# Substitutions in a minibinder against a dioxygenase beta subunit

A tyrosine on a strand of the target is the landmark of this site, with loops and an arginine-bearing helix nearby. The target is the beta subunit of an aromatic-ring-hydroxylating dioxygenase from Alphaproteobacteria, and the binder is a 90-residue miniprotein. Every structure and binding outcome here comes from computation, not experiment.

Target sequence: MTQKITLEEAAALLWQEADLLDHREYDAWLNLWSDDGIYVVPIEKGVEDFANRLNYAYDDGEMRRMRVARLKSSYSMSAIAAADTIRTVSRFVVTGERSNEIDIRAAQILVEYRRDKTRPIAANVDVTVRRTENGLKLVKKVIWLAHSEEAVSGVGYLL

Starting binder: DDDEDEYLEFKFRAKNENLGSGTDLKATVYKEDGKYFQTIYEYDKEEGEWVEASQNYVKESVVKALKKYVKEGEENDDDDVEIEVEFEEE

Predicted structure:
């Protein structure tokens, strides 16, 4: 199948992802990914050589599974036991196309509820989506966190 | 004997050109069950302490690059060497 992916289809996948993450449906979230997909939360802004840089997160398929395993266990005390999240994803812009993939840029606004306090976490996200025999899959998600002079403490959940 | 090759700890600063300043960071990396485990800490100015920001397993290629980088920083005879992380392509 070589039909192009519409922006609407890609946006629907990202809304599905947001819904799954905010309801802690981590196994379903893992199933949204292609095996070769890369999940990245960079530290250094504007630098895309992620494999050779420090990142807050840089997960291939195995590493995404390990991160989910840690989230399901209560071993990471600061992330799971203390926080709920609600996020929106919007402002979708196509930044690239190929026969079976689309690159999009979006805004992600997440509100964290922890210890009777709310904290907004804002990011620009770059996403690549691929059409496969099993439907649309995530191939790359890069979460460019908005810079702040305050520490991004306790962010152990998925972005 | 190179026992300490399996543990790295260093401070660094991520820059944001739009604000003219960066974020103070600390990283640790150690080997656990055949895999390298990275923890990133950010300095919380209000609490006056380092707080865990993220945890991630990392590939050996990243560890090799970090070992080289840290080794070069340690030539300055300072265990708390502040290293500004800025990778340049040659």
């Amino acid at each position: 199948m070589t039909q192009k992916i519409t922006l609407e289809e890609a946006a629907a996948l990202l809304w599905q992802e947001a819904d799954l993450l905010d309801h802690r449906e981590y196994d379903a979230w893992l199933n949204l990914w292609s095996d070769d997909g890369i999940y990245v939360v960079p530290i250094e802004k504007g630098v895309e050589d992620f494999a050779n840089r420090l990142n807050y997160a840089y997960d291939d398929g195995e590493m995404r599974r390990m991160r989910v395993a840690r989230l399901k266990s209560s071993y990471s005390m600061s992330a799971i036991a203390a926080a709920d999240t609600i996020r929106t994803v919007s402002r979708f812009v196509v930044t690239g196309e190929r026969s079976n993939e689309i690159d999009i840029r979006a805004a992600q606004i997440l509100v964290e509820y922890r210890r009777d306090k709310t904290r907004p976490i804002a990011a620009n996200v770059d996403v690549t989506v691929r059409r496969t025999e099993n439907g649309l899959k995530l191939v790359k998600k890069v979460i460019w966190l908005a810079h702040s002079e305050e520490a991004v403490s306790g962010v152990g959940y998925l972005l | 004997d190179d026992d300490e090759d399996e543990y790295l700890e260093f401070k660094f600063r991520a820059k944001n050109e739009n604000l003219g300043s960066g974020t103070d960071l600390k990283a640790t990396v150690y080997k656990e069950d055949g895999k390298y485990f990275q923890t990133i800490y950010e300095y919380d100015k209000e609490e006056g302490e380092w707080v865990e920001a993220s945890q991630n397993y990392v590939k050996e290629s990243v560890v090799k690059a970090l070992k080289k980088y840290v080794k070069e920083g340690e030539e300055n005879d300072d265990d708390d060497v502040e290293i500004e992380v800025e990778f340049e392509e040659e």

Each step makes substitutions in the working design, the best binder so far, and is compared with it.

## Step 1: F12W and E52D

Binder F12 rests against target I43 and L54, while binder E52 pairs its backbone with target G154. These substitutions weaken the predicted interaction and are dropped. The variant cannot be placed reliably, so contacts offer no explanation.

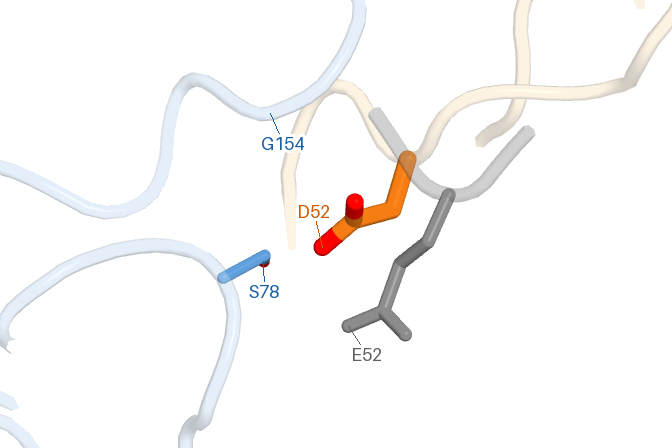
E52D near target S78 and G154, with the variant overlaid on the earlier pose; the old side chain is gray, the new one orange and target residues blue. Here and below, any dashes link polar atoms that lie close in one sampled model; only those that persist from model to model count as bonds in the text.

## Step 2: G22Q and E52S

Binder G22 has no stable contact, and E52 bonds to target G154. The variant is predicted to bind about as well as the working design and is not kept. Q22 stays uninvolved and S52 preserves the bond, as expected for an interaction that needs only backbone atoms.

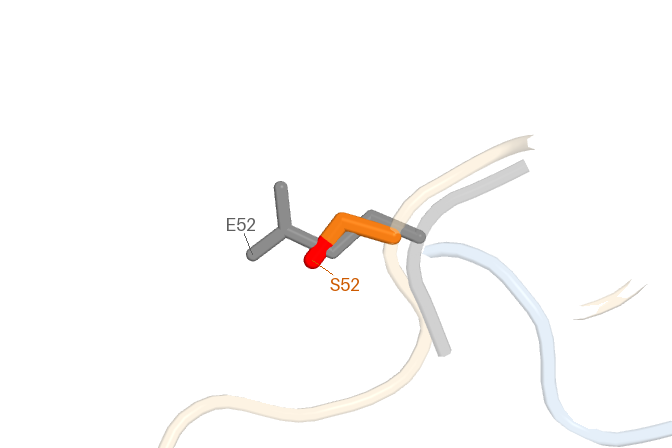
E52S, with no target residue close enough to draw.

## Step 3: F37M and V62Y

Binder F37 lies against target R70, and binder V62 grazes target A51 and R53. With both substitutions applied, predicted binding is enhanced, and they are carried forward. M37 still meets R70, while Y62 only brushes target R53 and L54. The pose shifts and binder K35 loses its salt bridge to target E62, so the contacts do not explain the gain.

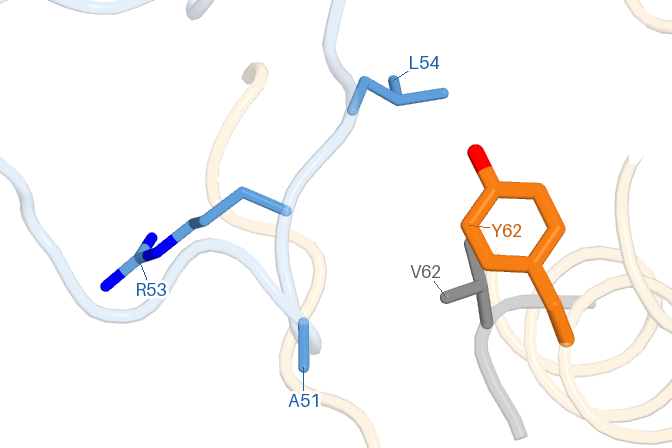
V62Y beside target A51, R53 and L54.

## Step 4: E42F and E52H

Binder E42 hydrogen-bonds to target Y56 and the V152 backbone, and E52 pairs with target G154. Predicted affinity is about level, so the working design stands. H52 keeps the pairing, and F42 settles against target V152 and S153. Nonpolar contact may offset the lost hydrogen bonds.

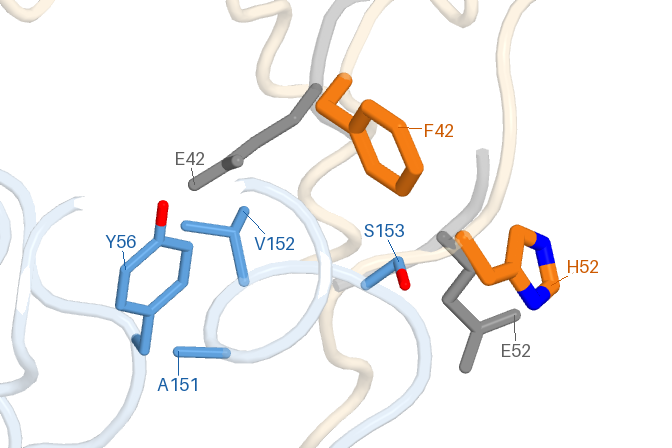
E42F and E52H with target Y56, A151, V152 and S153.

## Step 5: N16Y and D80N

Binder N16 hydrogen-bonds to target H147, while binder D80 has no lasting contact. The variant behaves as an improved binder in the model and becomes the working design. Y16 leans on target K45, and N80 remains unengaged. Binder A53 also gains a backbone bond to target G154, and Y62 sits against target R53. Closer seating may help, but neither substitution can be credited alone.

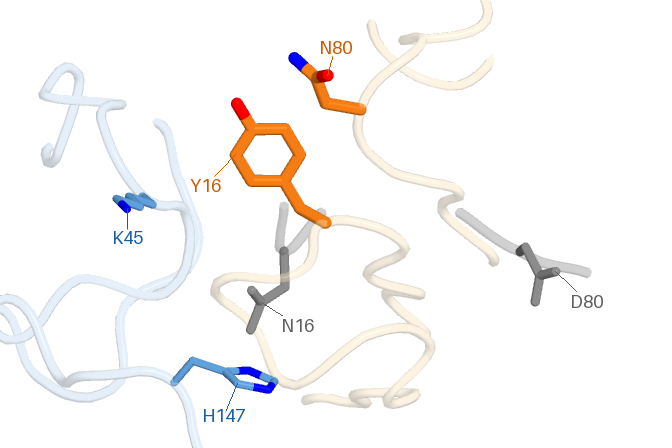
N16Y and D80N, with target K45 and H147.

## Step 6: K35W and Y69D

Binder K35 touches target M66, and binder Y69 covers target N52 and R53. These substitutions make the predicted interaction much weaker and are discarded. No dependable pose emerges. Tryptophan may crowd the target helix, or aspartate may remove useful ring surface.

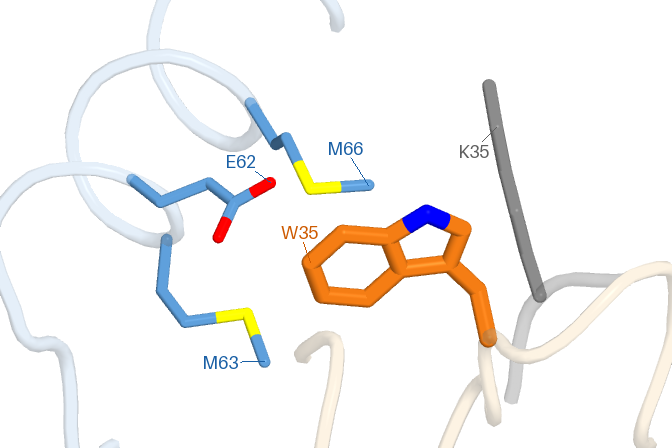
K35W near target E62, M63 and M66.

## Step 7: F12H, A27L, A53R and Y62R

Binder F12 and A27 touch target L54. Binder A53 contacts target Y56 and V152 and pairs with G154 and V155. Binder Y62 now hydrogen-bonds to target R53 and N55. The variant is predicted to be a far weaker binder and is rejected.

In a shifted pose, H12 meets target I43, L27 stays on L54, and R62 bonds to the backbone of target F50, A51 and R53. Binder R53 loses the alanine's contacts and approaches target R114. Lost pairing and repulsion between like charges are plausible causes, though not isolated.

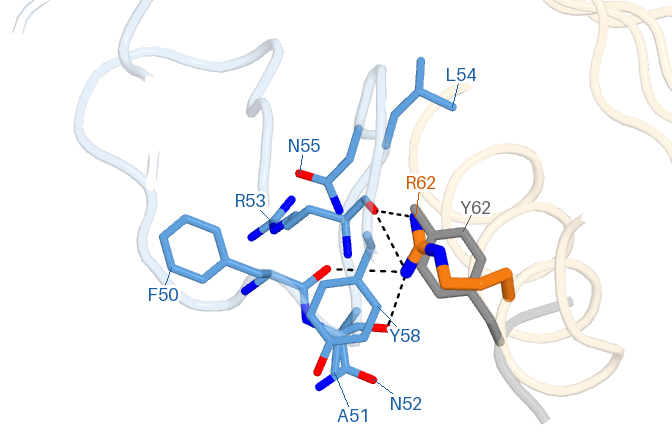
Y62R beside target F50 through N55 and Y58.

## Step 8: L25R and Q55E

Binder L25 rests on target I43, and binder Q55 hydrogen-bonds to target R70. With these substitutions, computed binding is reduced, and neither is kept. R25 adds a hydrogen bond to target Y56 and E55 forms a salt bridge with R70, while binder A53 loses target V152. Placing a charge beside the greasy I43 may cost more than the new bonds return.

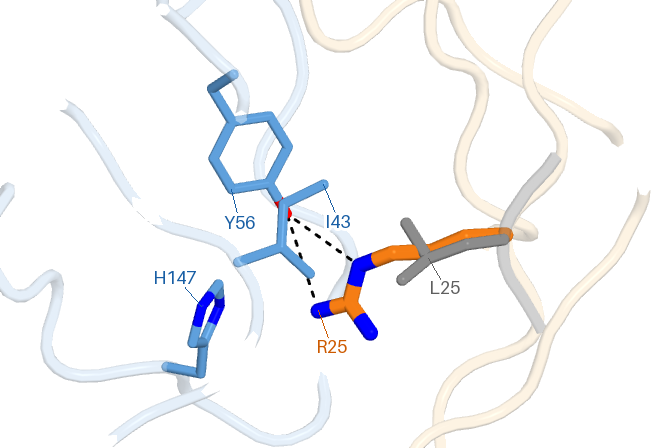
L25R with target I43, Y56 and H147.

## Step 9: Y16N, I40V, N56S and Y62K

Binder Y16 touches target K45, binder I40 touches target I43, L54 and Y56, and binder N56 touches target R67. Binder Y62 bonds to target R53 and N55. The result is a predicted affinity gain, and all four are carried forward.

N16 disengages, V40 keeps the isoleucine's partners, and S56 hydrogen-bonds to target R67 and the Y56 backbone. K62 bonds to target N55 and the backbone of F50, A51 and R53. Its amine is well suited to backbone carbonyls, a likely contribution, though the credit is shared.

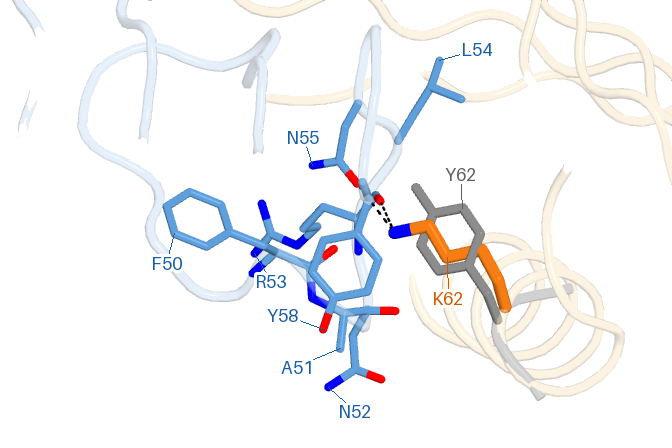
Y62K beside target F50 through N55 and Y58.

## Step 10: K35Q, V40A, D44M and K62Q

Binder K35 contacts target M66, V40 contacts target I43, L54 and Y56, D44 skims target A151, and K62 bonds into the target's F50–N55 loop. The variant is modelled as a severely compromised binder and is set aside. Q35, A40 and M44 make only glancing contact, and Q62 keeps just target Y58. Losing nonpolar contact and the loop bonds together probably explains the drop.

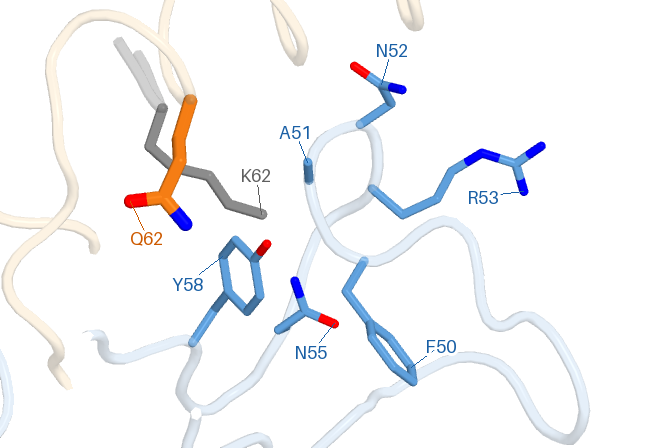
K62Q with target F50, A51, N52, R53, N55 and Y58.

## Step 11: N18V, S54E, V58E and Y69F

Binder N18 and V58 brush target K45 and M63, respectively. Binder S54 sits against target Y56 and bonds to its backbone, and Y69 touches target R53. The predicted interaction becomes much weaker, so the working design is unchanged. No trustworthy pose results. One suspect is S54E, which puts a longer, charged side chain where serine fits closely.

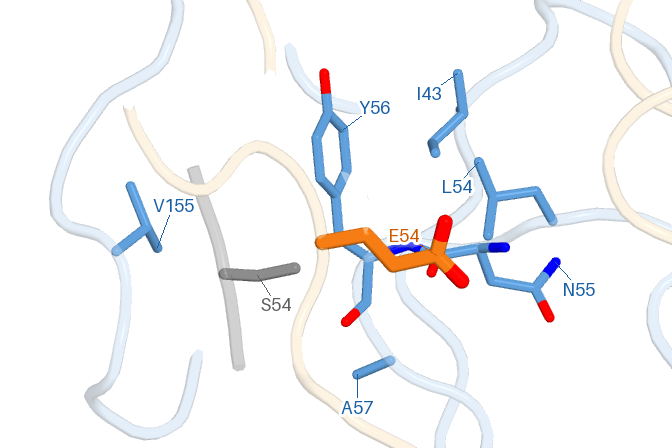
S54E, overlaid on the earlier pose, with target I43, L54, N55, Y56, A57 and V155.

## Step 12: L19G and Y69F

Binder L19 lightly touches target I43 and E44, and Y69 lies on target R53. This variant is predicted to be a stronger binder and becomes the working design. G19 has no stable contact, and F69 stays on R53, suggesting the hydroxyl is dispensable. Binder F12 moves from target L54 to E44, and binder E17 reaches target K45, perhaps because glycine frees the loop. Y69F alone seems unlikely to have caused the previous step's loss.

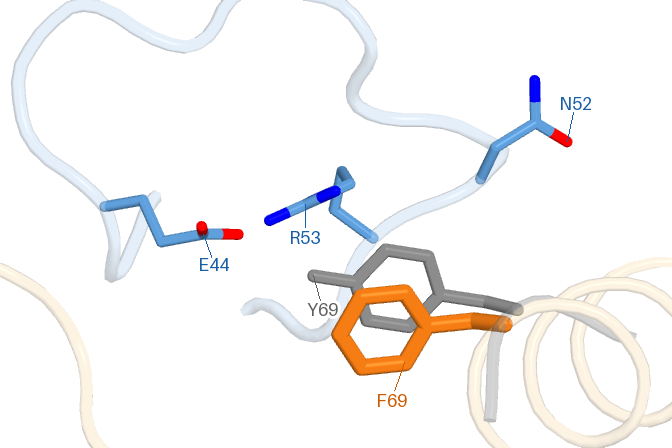
Y69F with target E44, N52 and R53.

## Step 13: L25R and K62Y

Binder L25 contacts target I43, and K62 bonds into the F50–N55 loop. With both replaced, binding is expected to fall, and the variant is dropped. R25 again bonds to target Y56, and A53 again loses target V152, as does binder E42. Y62 bonds to target R53 and N55 but not F50 or A51. The repeat casts suspicion on L25R, although tyrosine may share the blame.

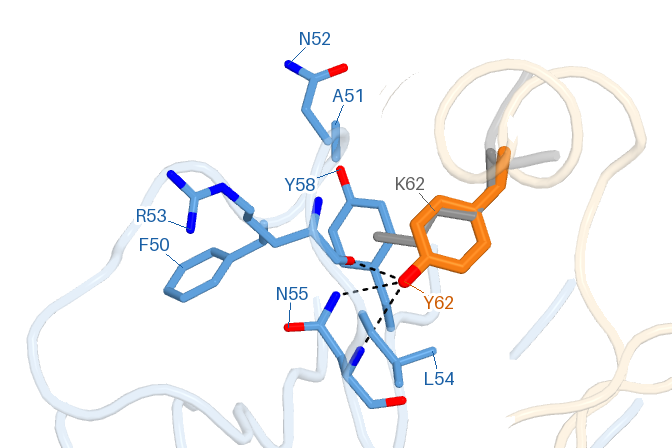
K62Y beside target F50 through N55 and Y58.

## Step 14: F12M, E52F, Q55E and A65S

Binder F12 touches target E44, E52 pairs with target G154, Q55 bonds to target R70, and A65 grazes target A51 and N52. The prediction is near parity in affinity, and nothing is carried forward. M12 adds target L54, F52 keeps its pairing and adds target M77, E55 forms a salt bridge with R70, and S65 bonds to N52. Extra contacts bring no clear benefit. Still, Q55E appears tolerated, which points further toward L25R in step 8.

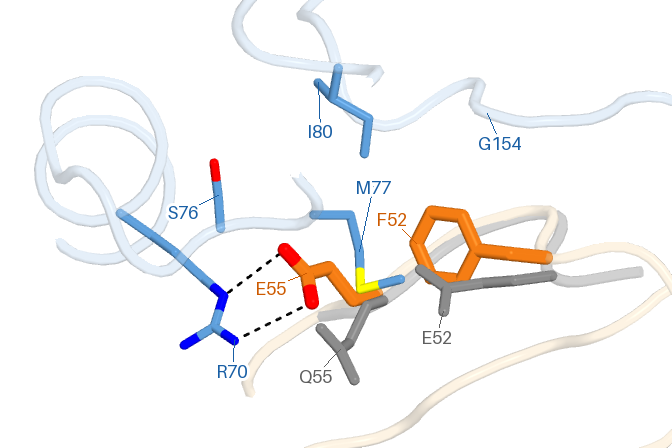
Q55E and E52F with target R70, S76, M77, I80 and G154.

## Step 15: K62N and F69L

Binder K62 bonds into the F50–N55 loop, and F69 rests on target R53. The variant behaves as a poorer binder in the model and is not kept. N62 retains target Y58 but bonds only to A51, L69 scarcely reaches target N52 and R53, and binder S56 loses its hydrogen bonds. Both replacements may be too short.

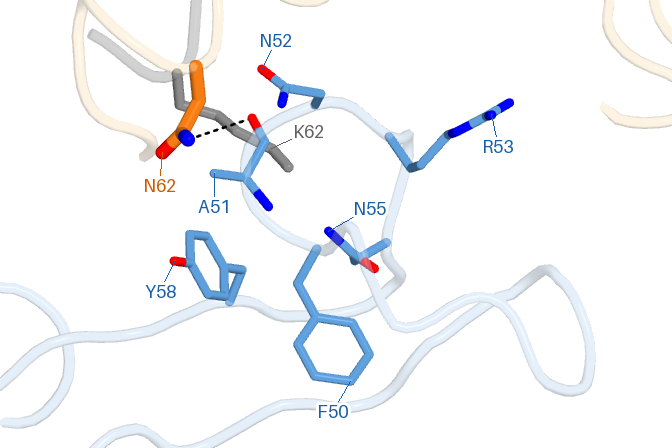
K62N with target F50, A51, N52, R53, N55 and Y58.

## Step 16: N16Y and K62W

Binder N16 has no persistent contact, while K62 bonds into the F50–N55 loop. These substitutions greatly weaken the predicted interaction and are rejected. Y16 meets target H147, and W62 lies against target N52, R53 and L54 without the lysine's hydrogen bonds. Since N16Y accompanied a gain earlier, tryptophan is the likelier cause.

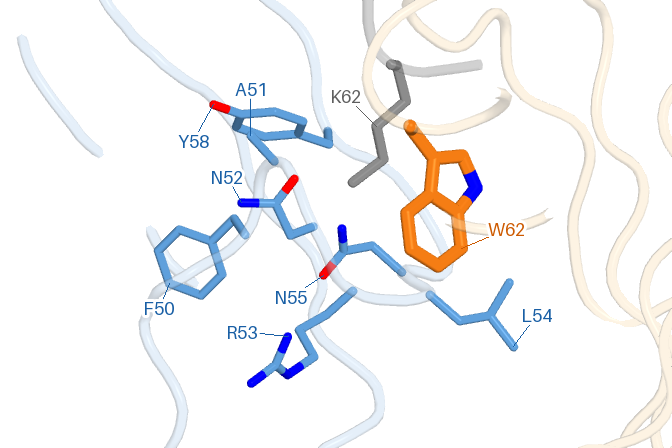
K62W beside target F50 through N55 and Y58.

## The resulting design

The best design comes from step 12 and carries L19G, F37M, I40V, N56S, V62K, Y69F and D80N. It is predicted to bind far better than the starting binder, with a confidently modelled interface.

Final binder: DDDEDEYLEFKFRAKNENGGSGTDLKATVYKEDGKYMQTVYEYDKEEGEWVEASQSYVKESKVKALKKFVKEGEENDDDNVEIEVEFEEE

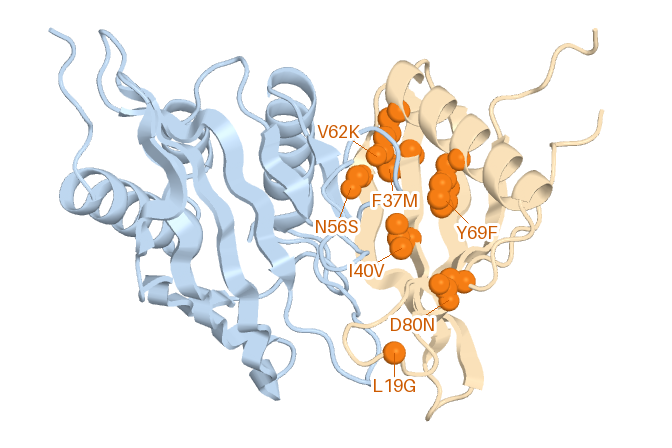
The final complex, with the target pale blue, the binder pale orange and side chains that differ from the start as orange spheres.

## What this target wants

The predictions favor a binder strand that pairs with target G154 and V155 and lies along target Y56. Binder position 52 contributes backbone and accepts varied side chains, while small residues appear to suit A53, S54 and S56. Glutamine or glutamate at binder position 55 can engage target R70.

Nonpolar binder residues F10, L25, A27, V40 and L66 cover target I43, L54 and Y56. At binder position 62, the predictions favor lysine, which reaches both the backbone of the F50–N55 loop and target N55. Tyrosine is workable there, while variants with glutamine, asparagine, tryptophan or arginine all lose ground. At binder position 69, an aromatic ring against target R53 is favored.

The predictions argue against charge at binder positions 25, 53 and 54, tryptophan at 12 or 35, and shrinking 40 to alanine. Because substitutions always come in groups, each of these preferences remains an inference.